Substitutions in an antibody Fv modelled against signal peptidase I

The target was signal peptidase I from [Leptolyngbya] sp. PCC 7376, possibly a single domain of it.

Target sequence: MVQISGDSMYPTYRDGTRVLVNLDAYLQKTPESKDVVLALHPFKIGVYIIKRVSHVTDDGRYFVVGDNSFSSSDSRGFGPLRLEKILGRVIETRSHE

Starting Fv, with each chain numbered sequentially: VH: EVQLVESGGGLIQPGGSLRLSCVVSGFTISDNYMSWIRQAPGKGLEWVSVILYGDHTNYADSVKGRFTISRDSSQNTLYLQMNSLRAEDTAVYYCARFGGGFDAWGQGTLVTVSS VL: DIQMTQSPSPLSASVGDRVTITCQASQDIFPFLNWYQQKPGKAPKLLIHDASNLQAGVPSRFSGSGSGTDFTFTISSLQPEDIATYYCQQGYVPPWTFGGGTKVEIK

Predicted complex (target, then binder):
Amino acid sequence: MVQISGDSMYPTYRDGTRVLVNLDAYLQKTPESKDVVLALHPFKIGVYIIKRVSHVTDDGRYFVVGDNSFSSSDSRGFGPLRLEKILGRVIETRSHE
Amino acid sequence: EVQLVESGGGLIQPGGSLRLSCVVSGFTISDNYMSWIRQAPGKGLEWVSVILYGDHTNYADSVKGRFTISRDSSQNTLYLQMNSLRAEDTAVYYCARFGGGFDAWGQGTLVTVSS
Amino acid sequence: DIQMTQSPSPLSASVGDRVTITCQASQDIFPFLNWYQQKPGKAPKLLIHDASNLQAGVPSRFSGSGSGTDFTFTISSLQPEDIATYYCQQGYVPPWTFGGGTKVEIK
Repeated sequence: MVQISGDSMYPTYRDGTRVLVNLDAYLQKTPESKDVVLALHPFKIGVYIIKRVSHVTDDGRYFVVGDNSFSSSDSRGFGPLRLEKILGRVIETRSHE
Repeated sequence: EVQLVESGGGLIQPGGSLRLSCVVSGFTISDNYMSWIRQAPGKGLEWVSVILYGDHTNYADSVKGRFTISRDSSQNTLYLQMNSLRAEDTAVYYCARFGGGFDAWGQGTLVTVSS
Repeated sequence: DIQMTQSPSPLSASVGDRVTITCQASQDIFPFLNWYQQKPGKAPKLLIHDASNLQAGVPSRFSGSGSGTDFTFTISSLQPEDIATYYCQQGYVPPWTFGGGTKVEIK
């Protein structure tokens, strides 16, 4: 269970929303376009981010974007992520919790 | 309300230096991608530089090595240090926030590089 | 660098006309294209982000479409207050490049 902080995934996930993360999602398959992922921030050590995979780049990295273009610091600035930065896939929300 | 206010523009000789400032209110600059964008008189828009989370920076080739983007998070202020100025650097300089598009802009400050 | 080619420039139209501006990227930029309006002496204003998403407060006569390399901006019924220069901009990767602009005038 991970709690969303900030508005970068609005309206898909609001600030404070709790989501389930499958940490085993990518043991035998790689992230795909439209997956919502939990990842490590590439520049800030120990910081987790939740973003959507837009596409896989030609060199095999994952271009991630927030669903809210007003409030997303994502691959458009920091570049695509390596697989080792992607920790798991966000699955169904528990919005009533 | 989001506001961005640039200052520091003026007339300078080629080879000179200027520092532009952009004071921001309504959001925290350290949480956002902040950019400088310029527009030469009668010309189109040209992106100049960005500062990212963790103070990573990127520059247009035309200014790399001469311009330095920075910020002071305690004053919520963005800077552009411009050295070795050339006539082609003459433009209105805007500071802007990038969050997928440039959704917040200042009014711009004019820099004129002329003998 | 990703080059953005914008056409037409300039453009003259009558009030009530449908106005179409196109923008072509030199490589795939997915849907990450933005449209701006700039009036003389003013900063640009973001109208549309990510090809088709209208910014809050922007009149519904403005719309955008496209993905990949070919993008279209439309004003469904031109109004006098729409006299401005319009820019496309790829928001995919730095350097975040702009099109050359389309000056829209009322004839």

All structures and binding outcomes here came from predictions of the interface, and none was measured.

1. What heavy-chain Gly100→Asn did, basically, was cut predicted binding sharply. This CDR-H3 glycine had lain just within reach of target Ser69 and Arg76, and with asparagine the complex could not be modelled reliably. The loop may need glycine's small size or backbone freedom here. The starting design remained the parent sequence.

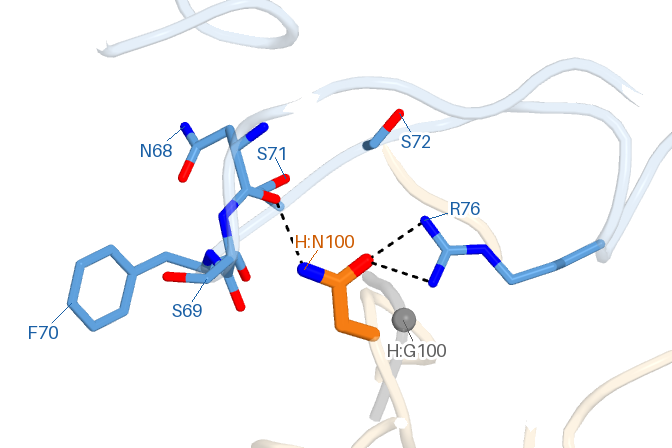
Heavy-chain Gly100→Asn near target Ser69, Phe70 and Arg76, with the old side chain gray, the new one orange and target residues blue. In every panel, a dashed line is a polar contact in that particular model; only those that persist from model to model count as bonds in the text.

2. With light-chain Gly91→Met, predicted affinity fell far below that of the parent sequence. The glycine, in CDR-L3, had only grazed target Arg76, and the variant had no dependable placement. Methionine may have crowded the antibody's own loops, though the contacts did not establish a cause. Gly91 stayed.

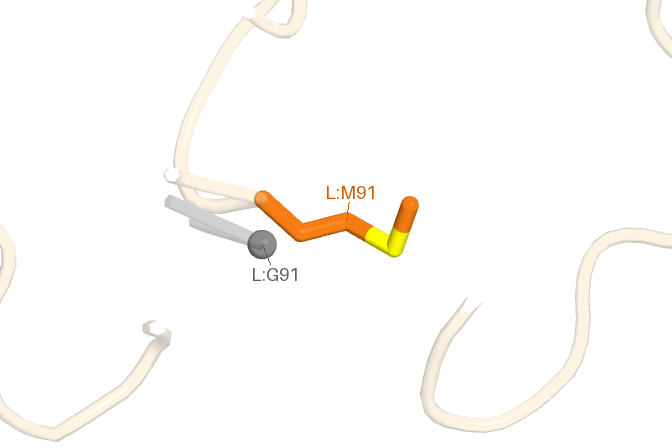
Light-chain Gly91→Met, with no target residue near enough to draw.

3. Carrying heavy-chain Asn32→Gly, the binder was predicted to attach about as firmly as before. Both residues made only glancing contact with target Ser73, so this CDR-H1 side chain apparently contributed little. The substitution was not carried forward.

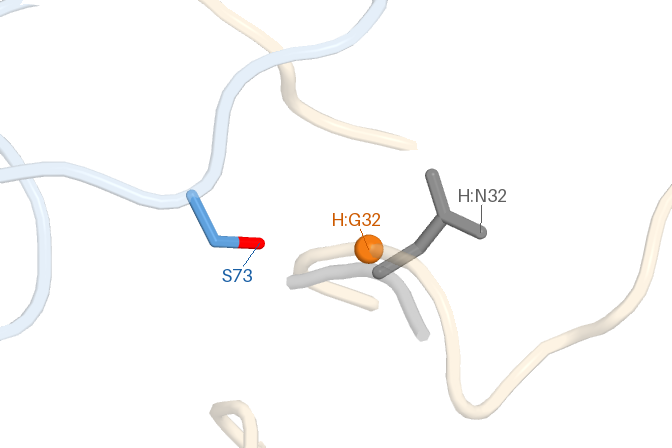
Heavy-chain Asn32→Gly beside target Ser73.

4. Heavy-chain Gly99→Asn greatly reduced predicted binding. Gly99 had skimmed the target loop from Ser69 to Ser72, and the asparagine variant gave no trustworthy complex. As at neighbouring position 100, CDR-H3 probably had little room for a side chain, and the glycine was kept.

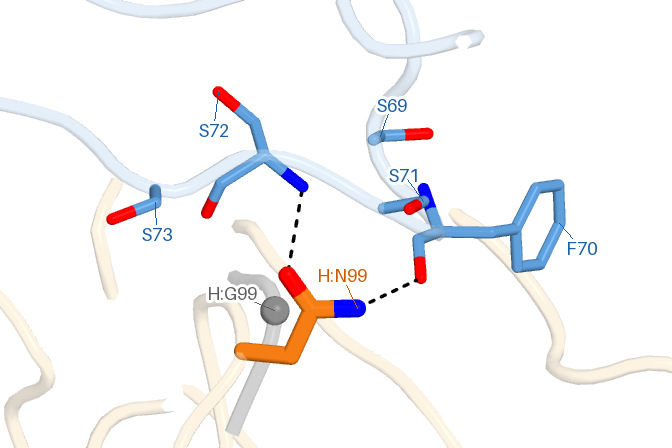
Heavy-chain Gly99→Asn alongside target Ser69 to Ser73.

5. With heavy-chain Asp103→Tyr and light-chain Trp96→Tyr, predicted affinity improved over the parent sequence. In CDR-H3, Tyr103 kept the aspartate's contact with target Phe70 and added a hydrogen bond to its backbone. In CDR-L3, where tryptophan had merely brushed target Arg76 and Gly77, Tyr96 hydrogen-bonded to the Arg76 backbone. Light-chain His49 stopped resting against target Ser69. Tyrosine offers both a ring and a hydroxyl, which plausibly suited these patches of accessible backbone, but neither substitution could be credited alone. The pair entered the parent sequence.

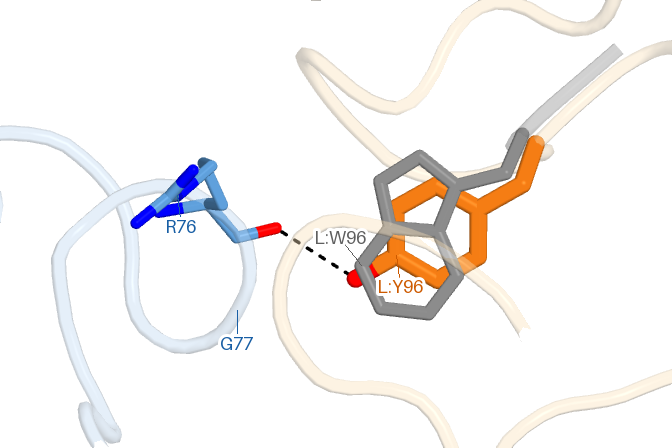
Light-chain Trp96→Tyr with target Arg76 and Gly77.

6. Carrying light-chain Tyr92→Ala, the binder was expected to attach less firmly. This CDR-L3 tyrosine had lain against His55 and Phe63 on the target's strands and hydrogen-bonded to His55. Alanine made only faint contact with target Phe63, Ser75 and Arg76. Losing both ring and hydroxyl was the likely cost, and Tyr92 was retained.

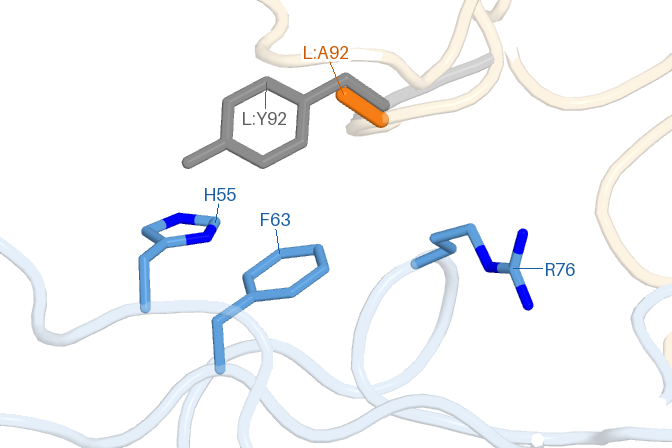
Light-chain Tyr92→Ala near target His55, Phe63 and Arg76.

7. What light-chain Tyr92→Asp did was lower predicted binding steeply. No credible bound arrangement emerged to replace the tyrosine's contacts with target His55 and Phe63. Aspartate presumably combined the loss of the ring with the penalty of placing a charge beside a hydrophobic surface. It was discarded.

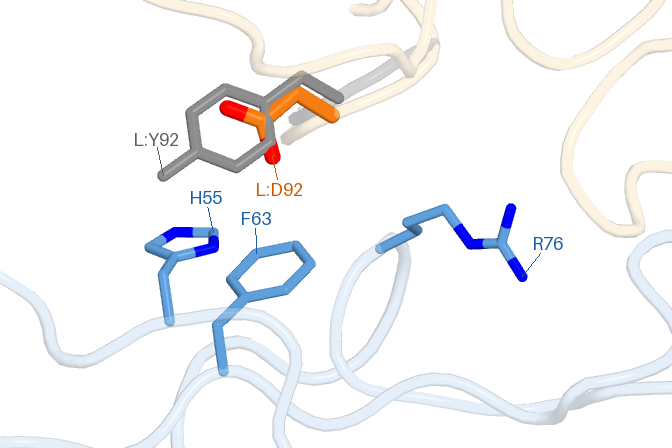
Light-chain Tyr92→Asp near target His55, Phe63 and Arg76.

8. With heavy-chain Tyr33→Pro and light-chain Phe30→Arg, predicted affinity diminished. Tyr33, in CDR-H1, had covered target Ser73 and Gly77 and hydrogen-bonded to the Asp74 backbone, whereas proline only grazed Gly77. Arg30, in CDR-L1, lay against target His55 as phenylalanine had. Heavy-chain Asp31 gained a salt bridge to target Lys44, while heavy-chain Tyr53 traded its hydrogen bond to Lys44 for one to Ser73 and met Phe43. Proline may have disturbed its loop, but the two effects were inseparable, and neither substitution was kept.

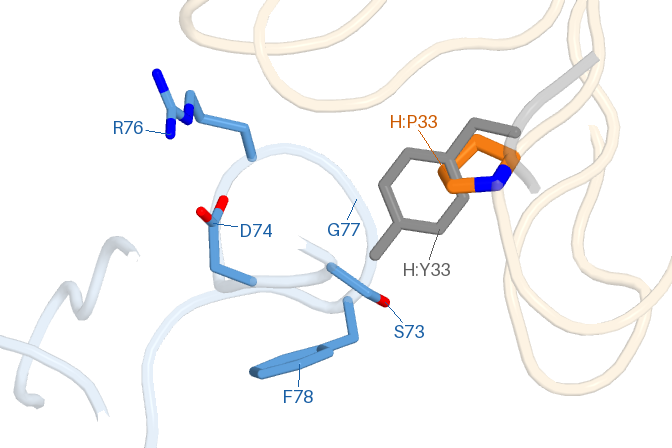
Heavy-chain Tyr33→Pro with target Ser73, Asp74, Gly77 and Phe78.

9. Carrying heavy-chain Tyr33→Lys and light-chain Tyr92→Val, the binder was predicted to hold far less firmly. The substitutions removed the tyrosines facing target Ser73 and His55, respectively, and the binding geometry became uncertain. Given steps 6 and 7, losing Tyr92 probably contributed, while the lysine's share was unknown. Both were dropped.

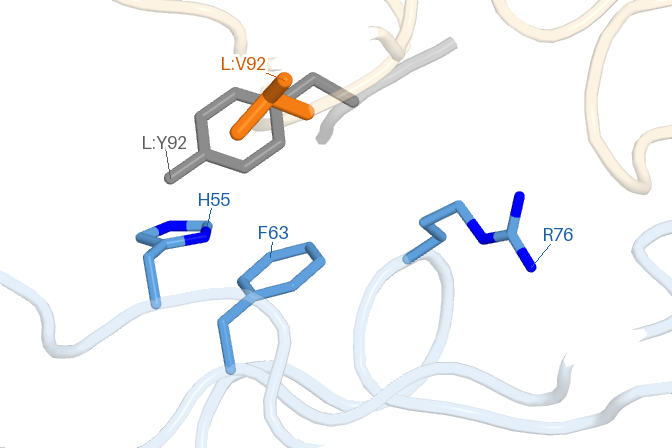
Light-chain Tyr92→Val near target His55, Phe63 and Arg76.

10. Together, heavy-chain Tyr33→Ala, heavy-chain Tyr103→Asp and light-chain Phe32→Tyr left predicted binding about where it was. Ala33 made no lasting target contact, and Asp103 lost the backbone hydrogen bond to target Phe70, hardly reaching that residue. Tyr32, in CDR-L1, preserved the ring contacts with target Phe63, Val65 and Arg76 and added a hydrogen bond to Ser54. Heavy-chain Asp31 paired with target Lys44, while heavy-chain Tyr53 and light-chain His49 settled against target Ser73 and Ser69, respectively. Gains may have offset losses, and the parent sequence stood.

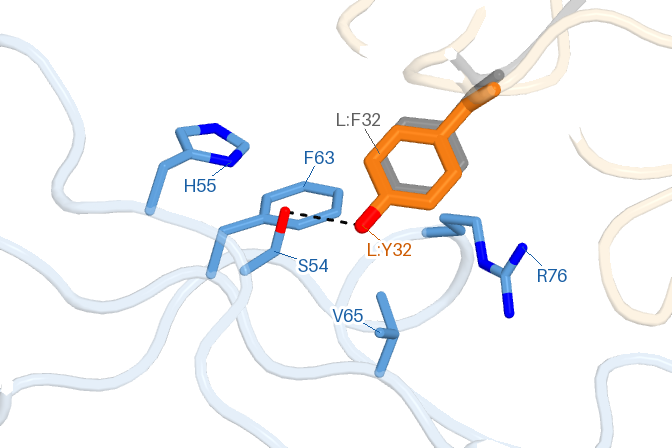
Light-chain Phe32→Tyr with target Ser54, Phe63, Val65 and Arg76.

11. With heavy-chain Phe98→Trp and Tyr103→Glu, computed affinity dropped below that of the parent sequence. Phe98, in CDR-H3, had been in light contact with target Arg76, and the larger indole only skimmed Arg76 and Gly77. Glu103 gave up the tyrosine's hydrogen bond and most of its contact with target Phe70. Hydrogen bonds also vanished from heavy-chain Tyr33, heavy-chain Tyr53 and light-chain Asp50 to target Asp74, Lys44 and Ser69, respectively, suggesting a wider shift in fit. The pair was set aside.

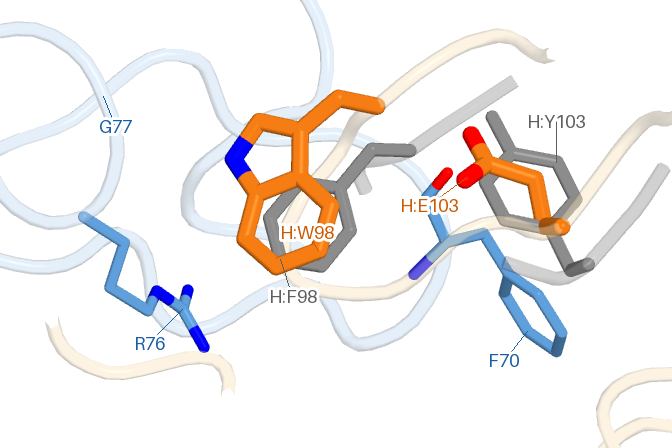
Heavy-chain Tyr103→Glu and Phe98→Trp with target Phe70, Arg76 and Gly77.

12. Carrying light-chain Tyr92→Trp, the binder was expected to attach much more weakly. The model no longer settled on a convincing complex, so aromatic character was apparently not enough. The site against target His55 and Phe63 seemed to need tyrosine's particular shape and hydroxyl, and Tyr92 stayed.

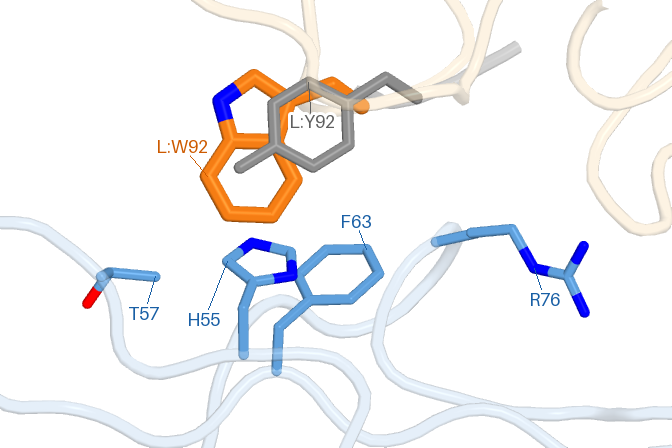
Light-chain Tyr92→Trp among target His55, Thr57, Phe63 and Arg76.

13. Heavy-chain Tyr53→Arg, heavy-chain Phe98→Leu and light-chain Pro94→Trp together reduced predicted binding severely. Tyr53, in CDR-H2, had rested on target His41 and Lys44 and hydrogen-bonded to the lysine, while Phe98 and Pro94 had sat at the fringe of target Arg76. The variant could not be placed with confidence. Repulsion between Arg53 and target Lys44 was one plausible cause, though not isolated, and none of the three was kept.

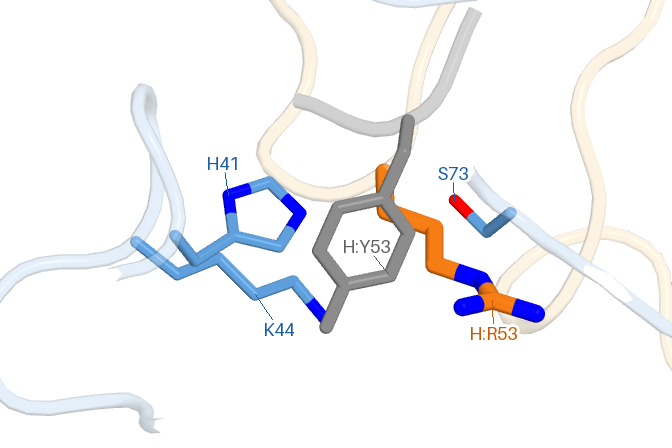
Heavy-chain Tyr53→Arg near target His41, Lys44 and Ser73.

14. With heavy-chain His56→Tyr, heavy-chain Phe98→Asp and light-chain Tyr92→His, predicted affinity fell far short of the parent sequence. His56, in CDR-H2, had leaned on target Phe43, Phe98 had bordered target Arg76, and Tyr92 had engaged target His55 and Phe63. No reliable structure showed what replaced those contacts. Tyr92 was again a suspect, although the heavy-chain changes could not be cleared, and the set was discarded.

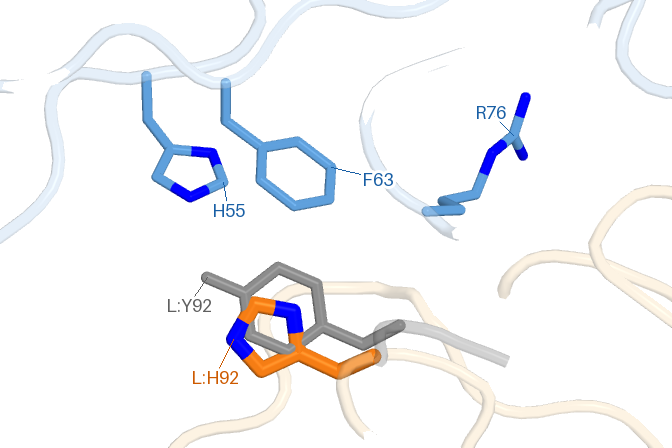
Light-chain Tyr92→His, laid onto the earlier design's pose, with target His55, Phe63 and Arg76.

15. Carrying heavy-chain Tyr53→Asp, light-chain Phe30→His and light-chain Pro94→Arg, the binder was predicted to attach more firmly. Asp53 stayed against target His41 and Lys44, now hydrogen-bonding to the histidine and forming a salt bridge with the lysine. His30 kept the ring contact with target His55 and added a hydrogen bond. Where CDR-L3 Pro94 had brushed target Arg76, arginine reached the backbone of target Gly77 and hydrogen-bonded to it. Heavy-chain Tyr33 lost its bond to the target Asp74 backbone. Each new side chain found a complementary polar partner, so any of them may have helped. All three joined the parent sequence.

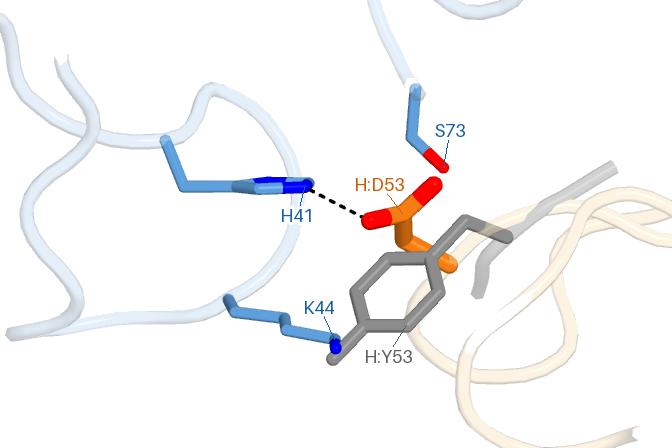
Heavy-chain Tyr53→Asp near target His41, Lys44 and Ser73.

16. What heavy-chain Tyr33→Asp did was boost predicted binding. Tyrosine had lain over target Ser73 and Gly77, whereas aspartate kept to Ser73 and hydrogen-bonded to it. Heavy-chain Leu52 gained contact with target Phe78, and heavy-chain Tyr103 with target Ser69. Meanwhile Tyr103 lost its hydrogen bond to target Phe70, light-chain Gln55 left Phe70, and heavy-chain Asp53 drew away from target His41. A short hydrogen-bond acceptor seemed to suit the serine, offering something the earlier proline, lysine and alanine side chains could not. This became the parent sequence.

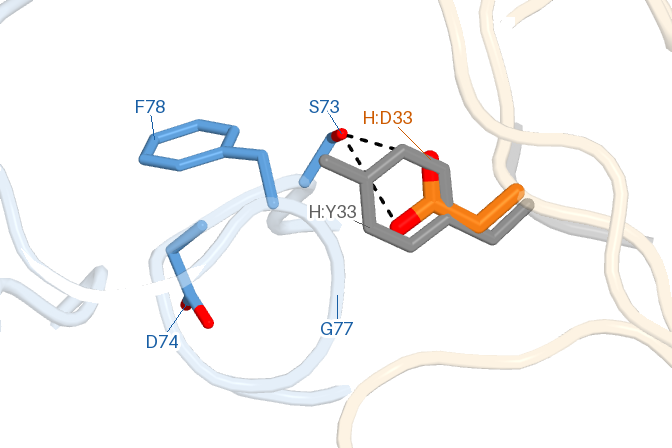
Heavy-chain Tyr33→Asp with target Ser73, Asp74, Gly77 and Phe78.

17. With heavy-chain Arg97→Ser, light-chain Arg94→Gly and light-chain Tyr96→Pro, predicted affinity diminished greatly. The original residues had hydrogen-bonded to the target backbone at Phe70, Gly77 and Arg76, respectively, and none of the short replacements held any persistent contact. Light-chain His49 and Gln55 regained contact with target Ser69 and Phe70, but heavy-chain Tyr103 and light-chain Asp50 both let go of Ser69. The backbone bonds probably mattered collectively, and the substitutions were dropped.

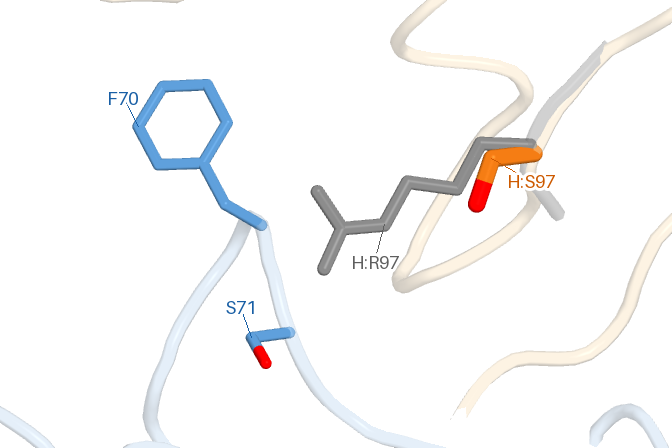
Heavy-chain Arg97→Ser beside target Phe70 and Ser71.

18. Carrying light-chain Phe32→Ile, the binder was expected to hold much less firmly. Isoleucine still met target Phe63 and Arg76 but no longer reached Val65. Light-chain Asp50 lost its hydrogen bond to target Ser69 as light-chain His49 came against that serine. A flat ring, which tyrosine had preserved in step 10, likely filled this site better than a branched aliphatic group. Phe32 was retained.

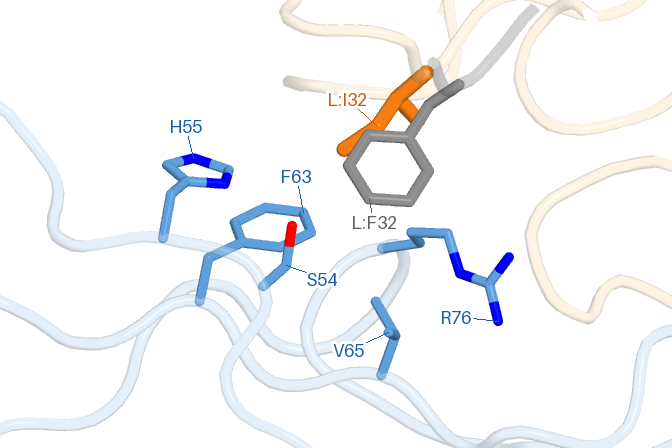
Light-chain Phe32→Ile with target Phe63, Val65 and Arg76.

The best design overall came from step 16, with a confidently modelled interface and predicted binding far better than at the start. It carried heavy-chain Tyr33→Asp, Tyr53→Asp and Asp103→Tyr, and light-chain Phe30→His, Pro94→Arg and Trp96→Tyr.

Final sequence: VH: EVQLVESGGGLIQPGGSLRLSCVVSGFTISDNDMSWIRQAPGKGLEWVSVILDGDHTNYADSVKGRFTISRDSSQNTLYLQMNSLRAEDTAVYYCARFGGGFYAWGQGTLVTVSS VL: DIQMTQSPSPLSASVGDRVTITCQASQDIHPFLNWYQQKPGKAPKLLIHDASNLQAGVPSRFSGSGSGTDFTFTISSLQPEDIATYYCQQGYVRPYTFGGGTKVEIK

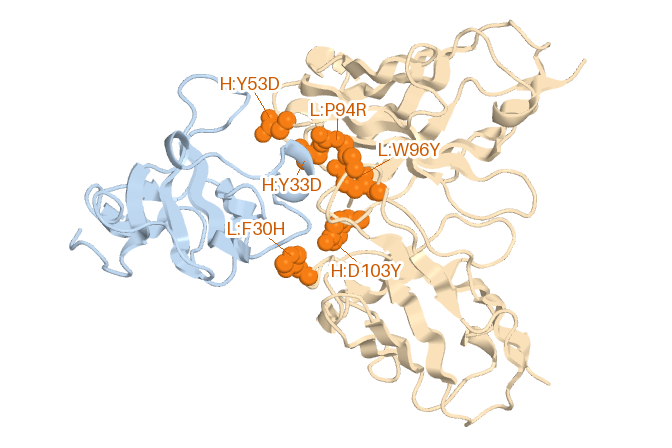
The whole final complex, with the target pale blue, the binder pale orange and side chains that differ from the start as orange spheres.

The predictions favored aromatic rings against the target's strands: light-chain Tyr92 on target His55 and Phe63, and light-chain Phe32 across target Phe63, Val65 and Arg76. Target Arg76 was also met by heavy-chain Phe98 and a salt bridge from light-chain Asp50, while heavy-chain Leu52 and His56 covered target Phe43.

Around these contacts, the models favored polar groups with the right reach. Heavy-chain Asp33 suited target Ser73. On the evidence of combined substitutions, so did heavy-chain Asp53 opposite target Lys44, heavy-chain Tyr103 against target Phe70, and light-chain His30 beside target His55. Long hydrogen-bond donors at heavy-chain 97 and light-chain 94 and 96 engaged the target backbone.

The predictions argued against replacing light-chain Tyr92, removing the ring at light-chain 32, or shortening those backbone donors together. They also favored keeping glycine at heavy-chain 99 and 100 and light-chain 91, where each larger residue tried sharply weakened modelled binding.